The target was a SnoaL-like domain-containing protein from a Gemmatimonadota bacterium.

Target sequence: MRKILPVLSILTITACAPASDGNSQSMAMPDEATIVAALDTAVELFLTSWNAGDADALSTRYTEDAVSFLESRPEPIHGQNAIRTHFEAILGPDGSDYQTTQTAVRLGHEMLGPNLVAAYGTWETVYPDGAMTQNGFWSTVERITDGVAQIVLHTAGAYGEMN

Starting minibinder sequence: MEEKLKKLTKGKAKQILELLEVILELAKEDPEEAKAVLKFYFRFYKKVFSEESKKELEEIFEKAFKKVEEIEKEKNK

In silico complex, binder last:
């Protein structure tokens, strides 16, 4: 059951490779406005893709070696392709989240390194016919590349009946 | 948001331990980034879960920080 390919090899920014002085000579820290814009666009893409049931678009929110830890799954999901397959299953006609509408709010972010940011917030999913809603929390560690944020680590859980 | 915080269950604790194993793999490549990620998740989960879960979270994360320190020392030899 162990995943052999460590997802965190992607978190190693190769652009920092020749850092002989302990400072990133190859990268400038993006300003706050650039970080916020990337994170806002990222949330919008996630919600638009979820609400369209578009697993392919949704998977582009993740890096190739991303790992997702979802409350509804006993094991983490390793890699963009496995994450795409997961979304195909849950958003498809036989899936638990078929025809749901999700909204989300980013409550904050923290810089973790030159191109690495943590973000966190809440989500709400409305089930068909308004029969039920669920809500919960999310957190991500995201890599910013050319103004685009992609998830490398994703955690989420529902409030209430959390395991 | 605080009224929705819940007790840390065995299932969620297992999931957190698996997250920490992934972060420990990061430490083999970049211990400084791994420490930053660990610090964020420690603060985050302490806010998400109830006060009674705080000691368990502290124990879980303390072990992870020690392992990152060990990995960093091996890289710096």
């Amino acid at each position: 059951m162990r995943k052999i390919l460590p997802v965190l090899s992607i978190l190693t920014i190769t652009a920092c490779a020749p850092a002989s002085d302990g400072n990133s000579q190859s990268m400038a820290m993006p300003d706050e406005a650039t970080i916020v814009a990337a994170l806002d666009t990222a949330v919008e893409l996630f919600l638009t893709s979820w609400n369209a049931g578009d697993a392919d678009a949704l998977s582009t929110r993740y890096t190739e070696d991303a790992v997702s830890f979802l409350e509804s799954r006993p094991e983490p999901i390793h890699g963009q392709n496995a994450i795409r397959t997961h979304f195909e299953a849950i958003l498809g006609p036989d899936g638990s989240d078929y025809q749901t509408t999700q909204t989300a709010v980013r409550l904050g972010h923290e810089m973790l390194g030159p191109n690495l940011v943590a973000a966190y917030g809440t989500w709400e999913t409305v089930y068909p016919d308004g029969a039920m809603t669920q809500n919960g929390f999310w957190s991500t560690v995201e890599r910013i590349t050319d103004g685009v944020a992609q998830i490398v680590l994703h955690t989420a859980g529902a409030y209430g009946e959390m395991n | 948001m605080e009224e929705k915080l819940k007790k840390l269950t065995k299932g969620k604790a297992k999931q957190i331990l698996e997250l920490l194993e992934v972060i420990l793999e990061l430490a083999k490549e970049d211990p400084e980034e791994a420490k930053a990620v660990l610090k964020f998740y420690f603060r985050f989960y302490k806010k998400v879960f109830s006060e009674e879960s705080k000691k368990e979270l502290e124990e879980i994360f303390e072990k992870a920080f020690k392992k990152v320190e060990e990995i960093e020392k091996e890289k710096n030899k």

All structures here were computed, and every verdict on binding was drawn from those models, with nothing measured.

The first round made the substitution p.Leu19Ile in the binder's first helix, and it was predicted to be harmful. Leu19 had rested against the target's Phe69. Isoleucine kept that contact and also reached target Thr155, but the binder shifted on the target. Since the two side chains are equally large and similarly nonpolar, the cost probably came from shape: isoleucine branches closer to the backbone.

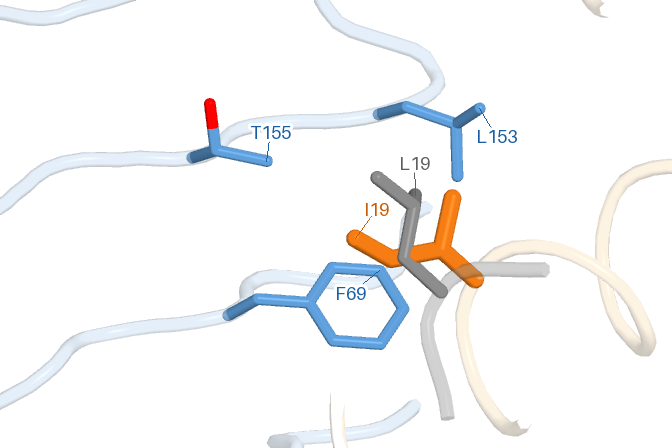
The p.Leu19Ile substitution near target Phe69, Leu153 and Thr155, with the old side chain in gray, the new one in orange and target residues in blue. Throughout, dashed lines are the polar contacts of just the one model drawn; the text counts only contacts that most of the models share.

At the binder's N-terminus, p.Met1Phe was also predicted to be harmful. The methionine had only grazed target Leu107, Thr122 and Tyr159, and phenylalanine found no lasting contact at all. The binder moved, and its Val48 came away from target Phe137. A rigid ring may have been harder to accommodate here than a flexible chain.

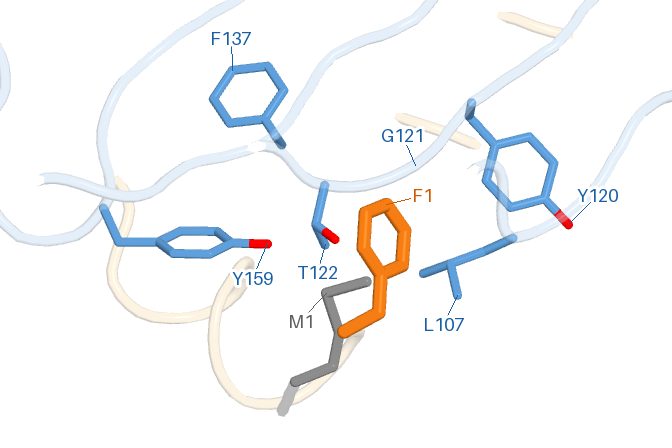
Binder p.Met1Phe, shown with target Leu107, Tyr120, Phe137 and Tyr159.

Round three tested p.Tyr45Ala in the second helix, which was predicted to be very harmful. Tyr45 had made only glancing contact with target Thr155, and alanine made none that persisted. As the binder repositioned, its Val22 traded target Phe69 for Leu153, and its Val48 lost target Phe137. So large a penalty for so light a contact suggested that the tyrosine helped hold the binding surface in shape.

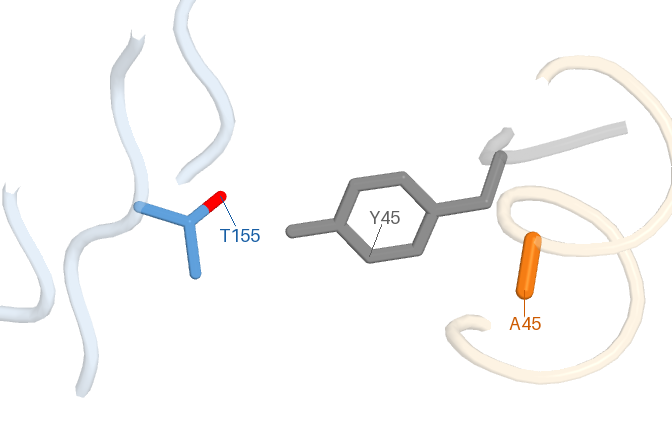
Binder p.Tyr45Ala beside target Thr155.

The substitution p.Leu19Ala was predicted to be strongly harmful. Alanine still touched target Phe69, and the binder's Ile23 and Tyr41 both gained contact with target Leu153. Those additions did not compensate, probably because a methyl group left unfilled much of the space that leucine had occupied.

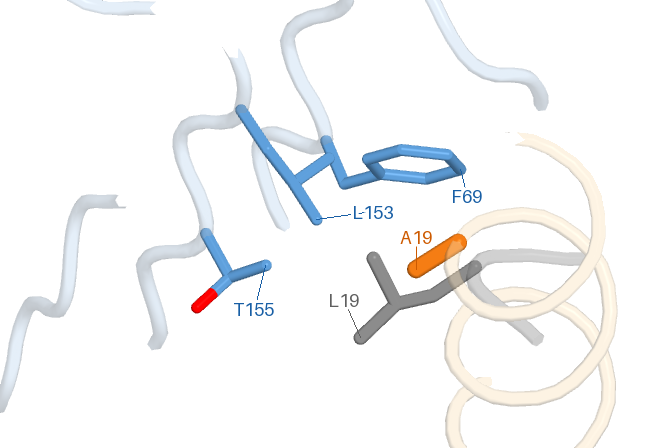
Binder p.Leu19Ala among target Phe69, Leu153 and Thr155.

In round five, p.Phe49Glu, in the loop after the second helix, was predicted to be harmful. Neither residue held a steady contact with the target, yet the binder settled differently. Direct contacts did not explain the result, although replacing an aromatic ring with a charge could have disturbed the binder's own packing.

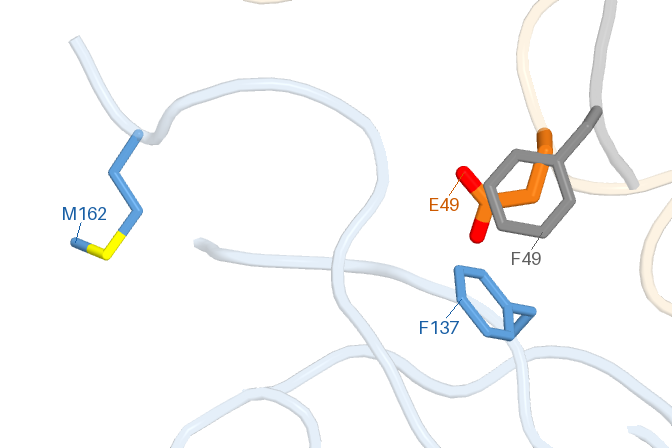
Binder p.Phe49Glu, with target Phe137 and Met162.

Next came p.Phe40Leu, in the second helix, and it was predicted to be severely harmful. In the parent, Phe40 lay against Ala118, Tyr120 and Ser139 on the target's strands. With leucine, the complex could not be modelled with confidence, so no new contacts could be assigned. Hydrophobicity alone was apparently not enough at a site that had received a broad, flat ring.

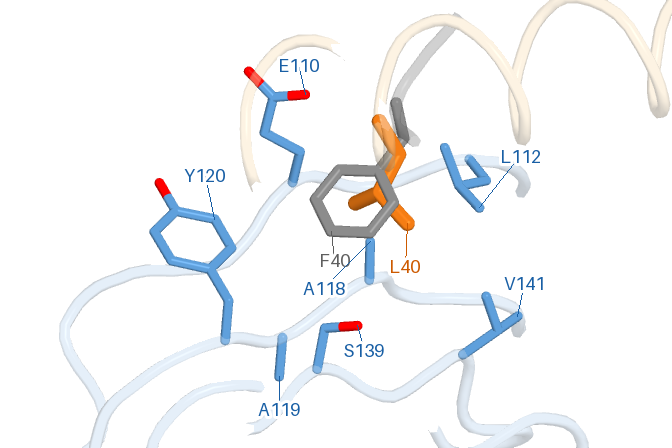
Binder p.Phe40Leu, with target residues including Ala118, Tyr120 and Ser139.

Round seven introduced p.Tyr45Thr, predicted to be very harmful as well. The faint contact with target Thr155 disappeared and nothing replaced it. Threonine retained a hydroxyl group, but it is short and less comfortable in a helix. As with alanine, the loss of supporting bulk was a plausible cause.

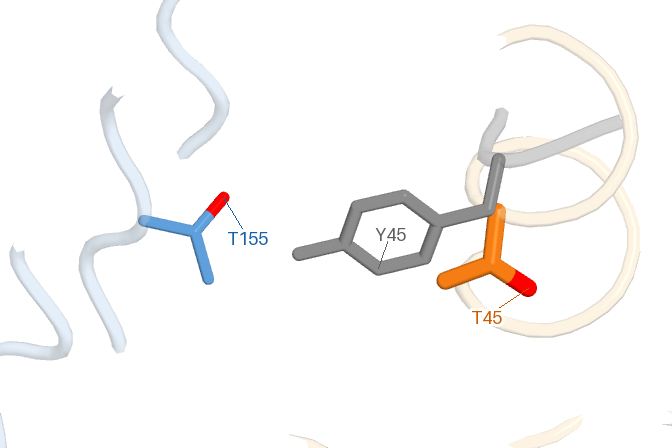
Binder p.Tyr45Thr next to target Thr155.

In the first helix, p.Gly11Gln was predicted to be harmless, leaving the design about level with the parent. Neither glycine nor glutamine engaged the target consistently. The position seemed to have room for a polar side chain but no partner to offer it.

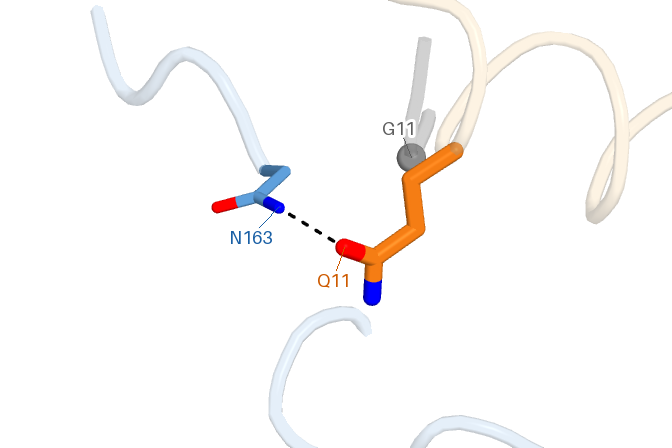
Binder p.Gly11Gln and target Asn163.

One helical turn along, p.Gln15Tyr was likewise predicted to be harmless, with no clear gain. Gln15 had leaned on target Phe69 and hydrogen-bonded to the backbone of target Leu70. Tyrosine spread across the target's Phe69, Leu70, Glu71, Glu75 and Pro76, and bonded instead to the backbone of its Arg73, Pro74 and Glu75 loop. The wider footprint may simply have balanced the loss of the original hydrogen bond; touching more of the target did not in itself improve the prediction.

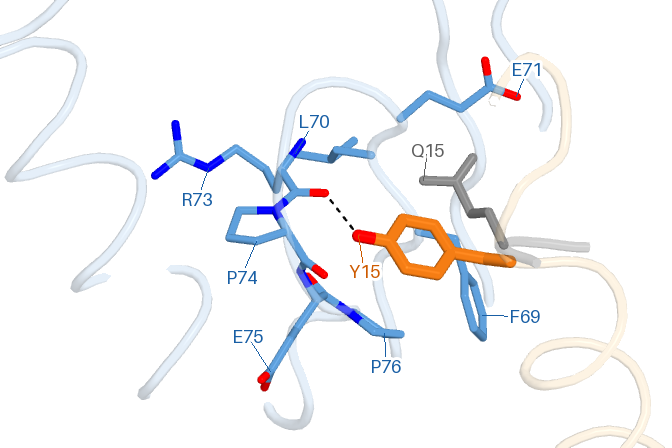
Binder p.Gln15Tyr alongside target Phe69, Leu70, Glu71 and the stretch from Arg73 to Pro76.

Round ten made p.Lys47Met in the second helix, and this was predicted to be helpful. Lysine had formed no stable contact, whereas methionine settled against target Tyr120. The binder's Tyr41 also gained a hydrogen bond to target Ser139. An uncharged, nonpolar chain probably suited the aromatic ring better, extending the patch already formed there by binder Phe40 and Phe44. The Met47 design became the parent.

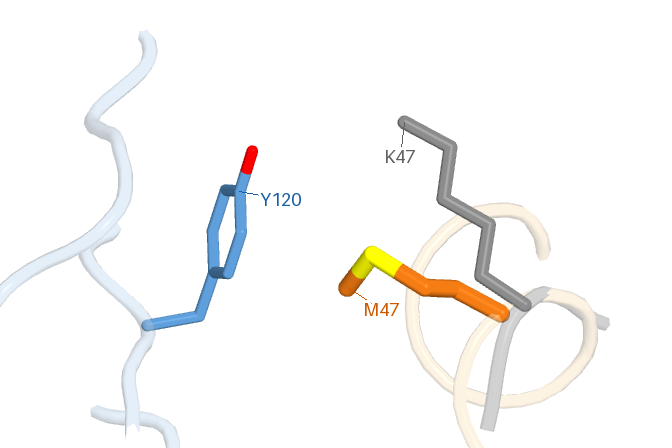
Binder p.Lys47Met with target Tyr120.

On that new parent, p.Leu19Lys was predicted to be highly harmful. Leu19 now touched both Phe69 and Thr155 of the target, and lysine kept these contacts while adding a hydrogen bond to Thr155. However, the binder shifted. Its Val37 picked up target Val141, but its Tyr41 lost both the bond to target Ser139 and the contact with target Thr155, and its Phe44 left target Trp138. The new hydrogen bond was probably poor compensation for placing a charge in largely nonpolar surroundings.

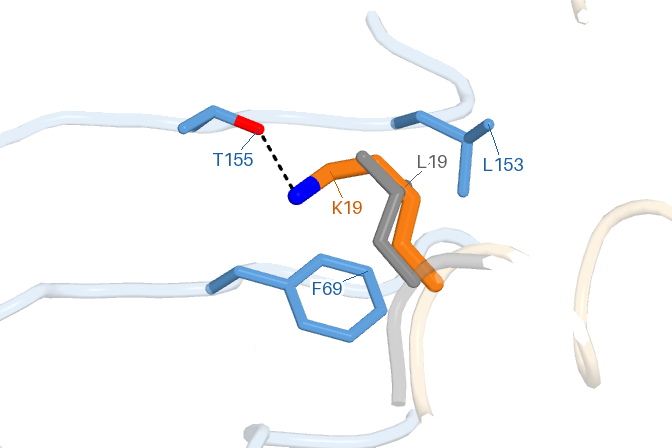
Binder p.Leu19Lys near target Phe69, Leu153 and Thr155.

The twelfth round tried p.Tyr45Met, which was predicted to be harmful. Methionine did not maintain even the light contact that tyrosine had with target Thr155. The penalty was milder than those seen for alanine and threonine on the earlier parent, consistent with a long nonpolar chain replacing some of the ring's support.

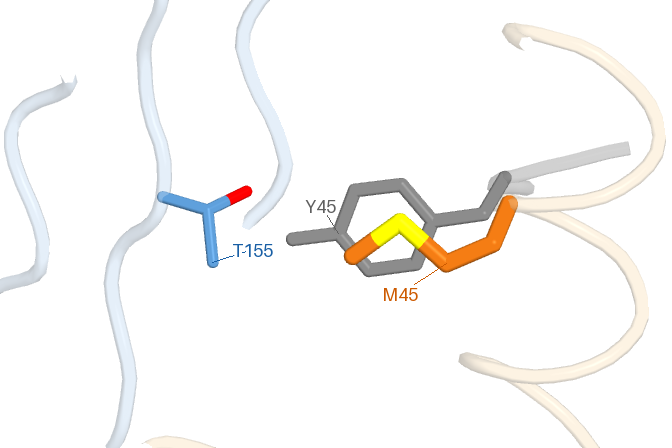
Binder p.Tyr45Met beside target Thr155.

In the binder's N-terminal loop, p.Glu3Gln was predicted to be helpful. Glutamate had only brushed target Tyr159. Glutamine packed against that tyrosine, hydrogen-bonded to target Asn135 and also took part in a backbone hydrogen bond with Tyr159. The amide has nearly the same shape as the carboxylate, but it is neutral and can donate hydrogen bonds, which likely helped anchor the loop. Gln3 was carried forward with Met47 in the new parent.

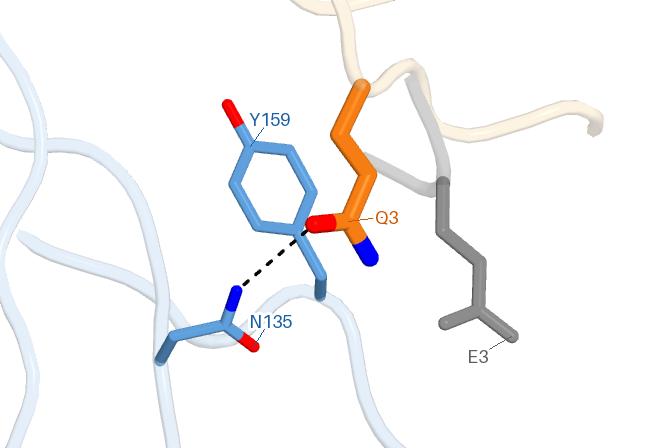
Binder p.Glu3Gln with target Asn135 and Tyr159.

A further substitution at that position, p.Gln3Met, was predicted to be harmful. Methionine stayed against target Tyr159 but lost the hydrogen bonds to it and to target Asn135. The surrounding loop changed partners too: binder Met1 and Leu5 left target Phe137, and Leu5 also left Tyr159. Binder Lys6 gained a salt bridge to target Glu71, contact with target Phe137 and a bond to the backbone of target Ala158, without making up the difference. Glutamine's advantage therefore seemed to involve its hydrogen bonding as well as its lack of charge.

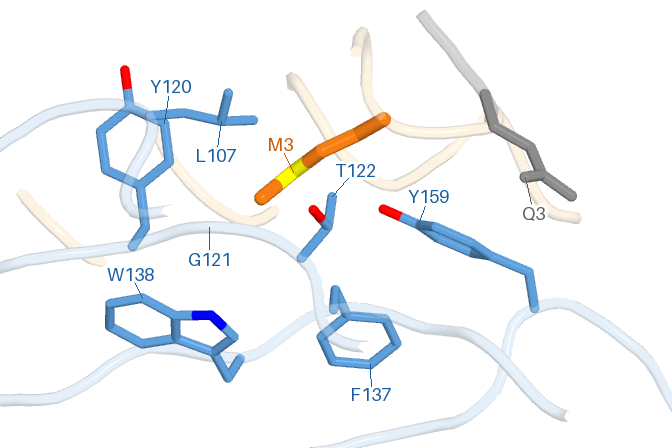
Binder p.Gln3Met, with target residues including Tyr120, Phe137 and Tyr159.

Round fifteen exchanged one positive residue for another in the first helix with p.Lys14Arg, and was predicted to be harmless. Lys14 had hydrogen-bonded to the backbone of target Pro74, while arginine merely skimmed target Arg73 and Pro74. The absence of a clear change suggested that this bond contributed little.

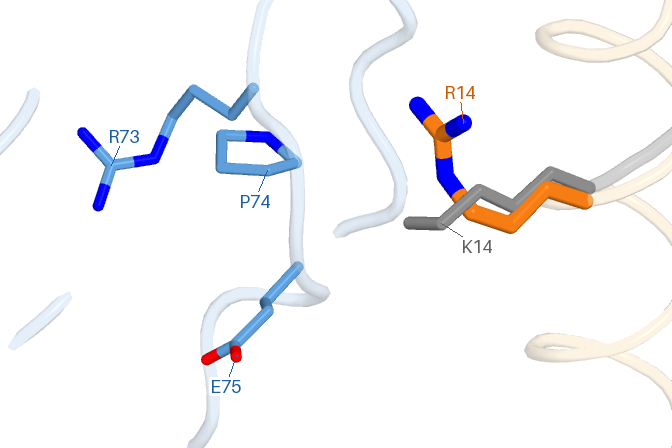
Binder p.Lys14Arg by target Arg73, Pro74 and Glu75.

With p.Tyr45Trp, the effect was predicted to be very harmful. Tryptophan pressed more firmly on target Thr155 than tyrosine had, binder Leu19 reached target Leu153, and binder Lys6 bonded to target Glu71 and the Ala158 backbone. Meanwhile binder Gln3 lost its bond to target Asn135 and its packing on Tyr159, and binder Leu5 lost target Phe137. Both smaller and larger replacements had now fared poorly, which pointed to a specific fit for tyrosine, though its slight target contact did not reveal why.

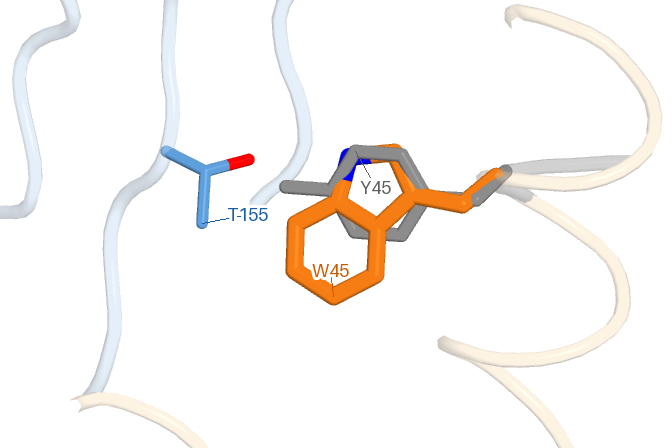
Binder p.Tyr45Trp next to target Thr155.

The substitution p.Met47Leu was predicted to be harmless, and the parent kept its methionine. Leucine lay against target Tyr120 just as methionine had. This supported the idea that the earlier gain over lysine came from nonpolar contact and did not need methionine's sulfur.

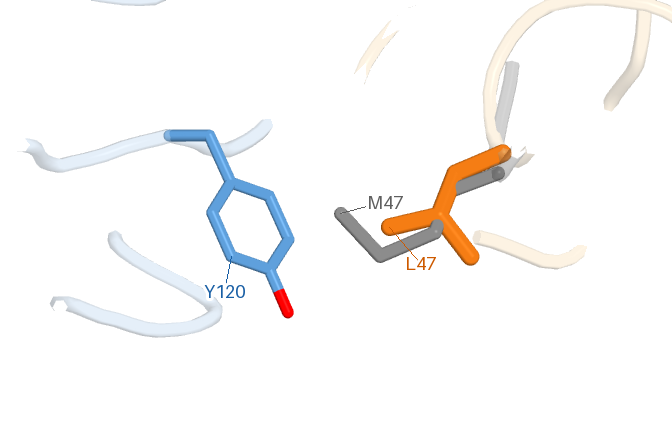
Binder p.Met47Leu with target Tyr120.

In round eighteen, p.Phe40Val was predicted to be severely harmful. Valine kept contact with target Ala118 and touched target Glu110, but no longer reached Tyr120 or Ser139. The binder shifted, bringing its Lys6, Gln15 and Leu19 against target Tyr159, Glu71 and Leu153, respectively. Its Met1 and Leu5 lost target Phe137, and its Gln3 lost the bond to target Asn135. Together with the leucine result, this implied that smaller aliphatic side chains could not span the surface covered by the ring.

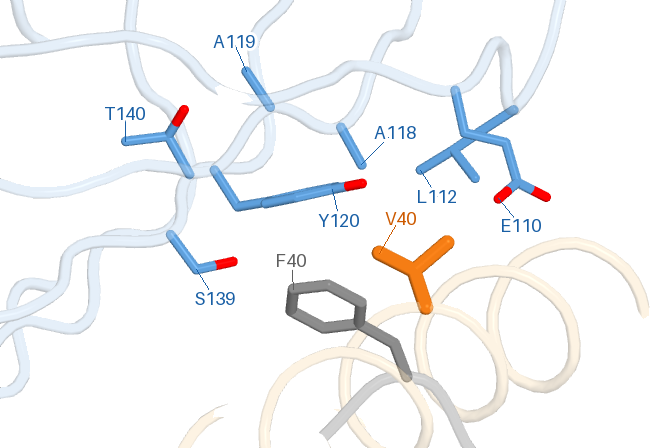
Binder p.Phe40Val, with target residues including Glu110, Ala118, Tyr120 and Ser139.

The best design overall combined p.Lys47Met and p.Glu3Gln. It had a confidently modelled interface and was predicted to bind far better than the starting design.

Final minibinder sequence: MEQKLKKLTKGKAKQILELLEVILELAKEDPEEAKAVLKFYFRFYKMVFSEESKKELEEIFEKAFKKVEEIEKEKNK

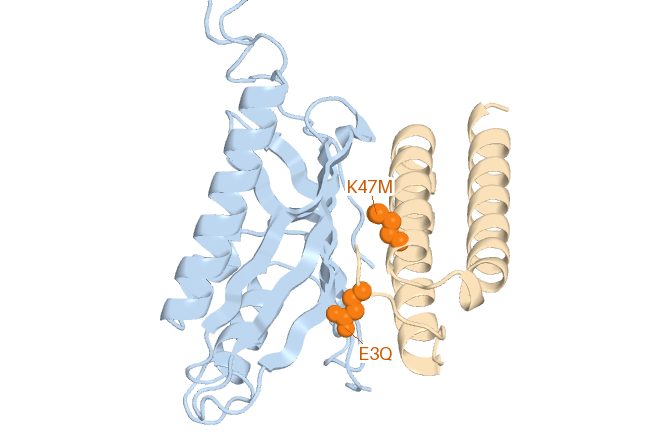
The whole final complex, with the target in pale blue, the binder in pale orange and the changed side chains, Gln3 and Met47, as orange spheres.

For this target, the predictions favored closely fitted nonpolar side chains across the strands, with hydrogen bonds around them. In the binder's second helix, they favored phenylalanine at position 40 over target Ala118, Tyr120 and Ser139, and methionine or leucine at 47 against target Tyr120. In the first helix, leucine was preferred at 19, facing target Phe69 and Thr155. At position 3, a neutral amide able to bond with target Asn135 and lie along Tyr159 did best. Binder Tyr45, Phe49 and Met1 were worth keeping despite modest or absent direct contact.

Other modelled contacts were never tested by substitution. These included binder Val22 on target Val67 and Phe69, Tyr41 on target Ser139, Val141 and Thr155, and Phe44 on target Tyr120 and Phe137. Salt bridges also joined binder Arg43 to target Glu110 and binder Lys12 to target Glu71. Binder positions 11, 14 and 15 each tolerated the replacement tried, without benefit.

The predictions argued against shrinking Phe40, against a small, beta-branched or charged residue at 19, and against replacing Tyr45 with either less or more bulk. They also disfavored glutamate at 3 and lysine at 47. An added contact was a poor guide to improvement, especially when the binder shifted or gave up established contacts elsewhere to make it.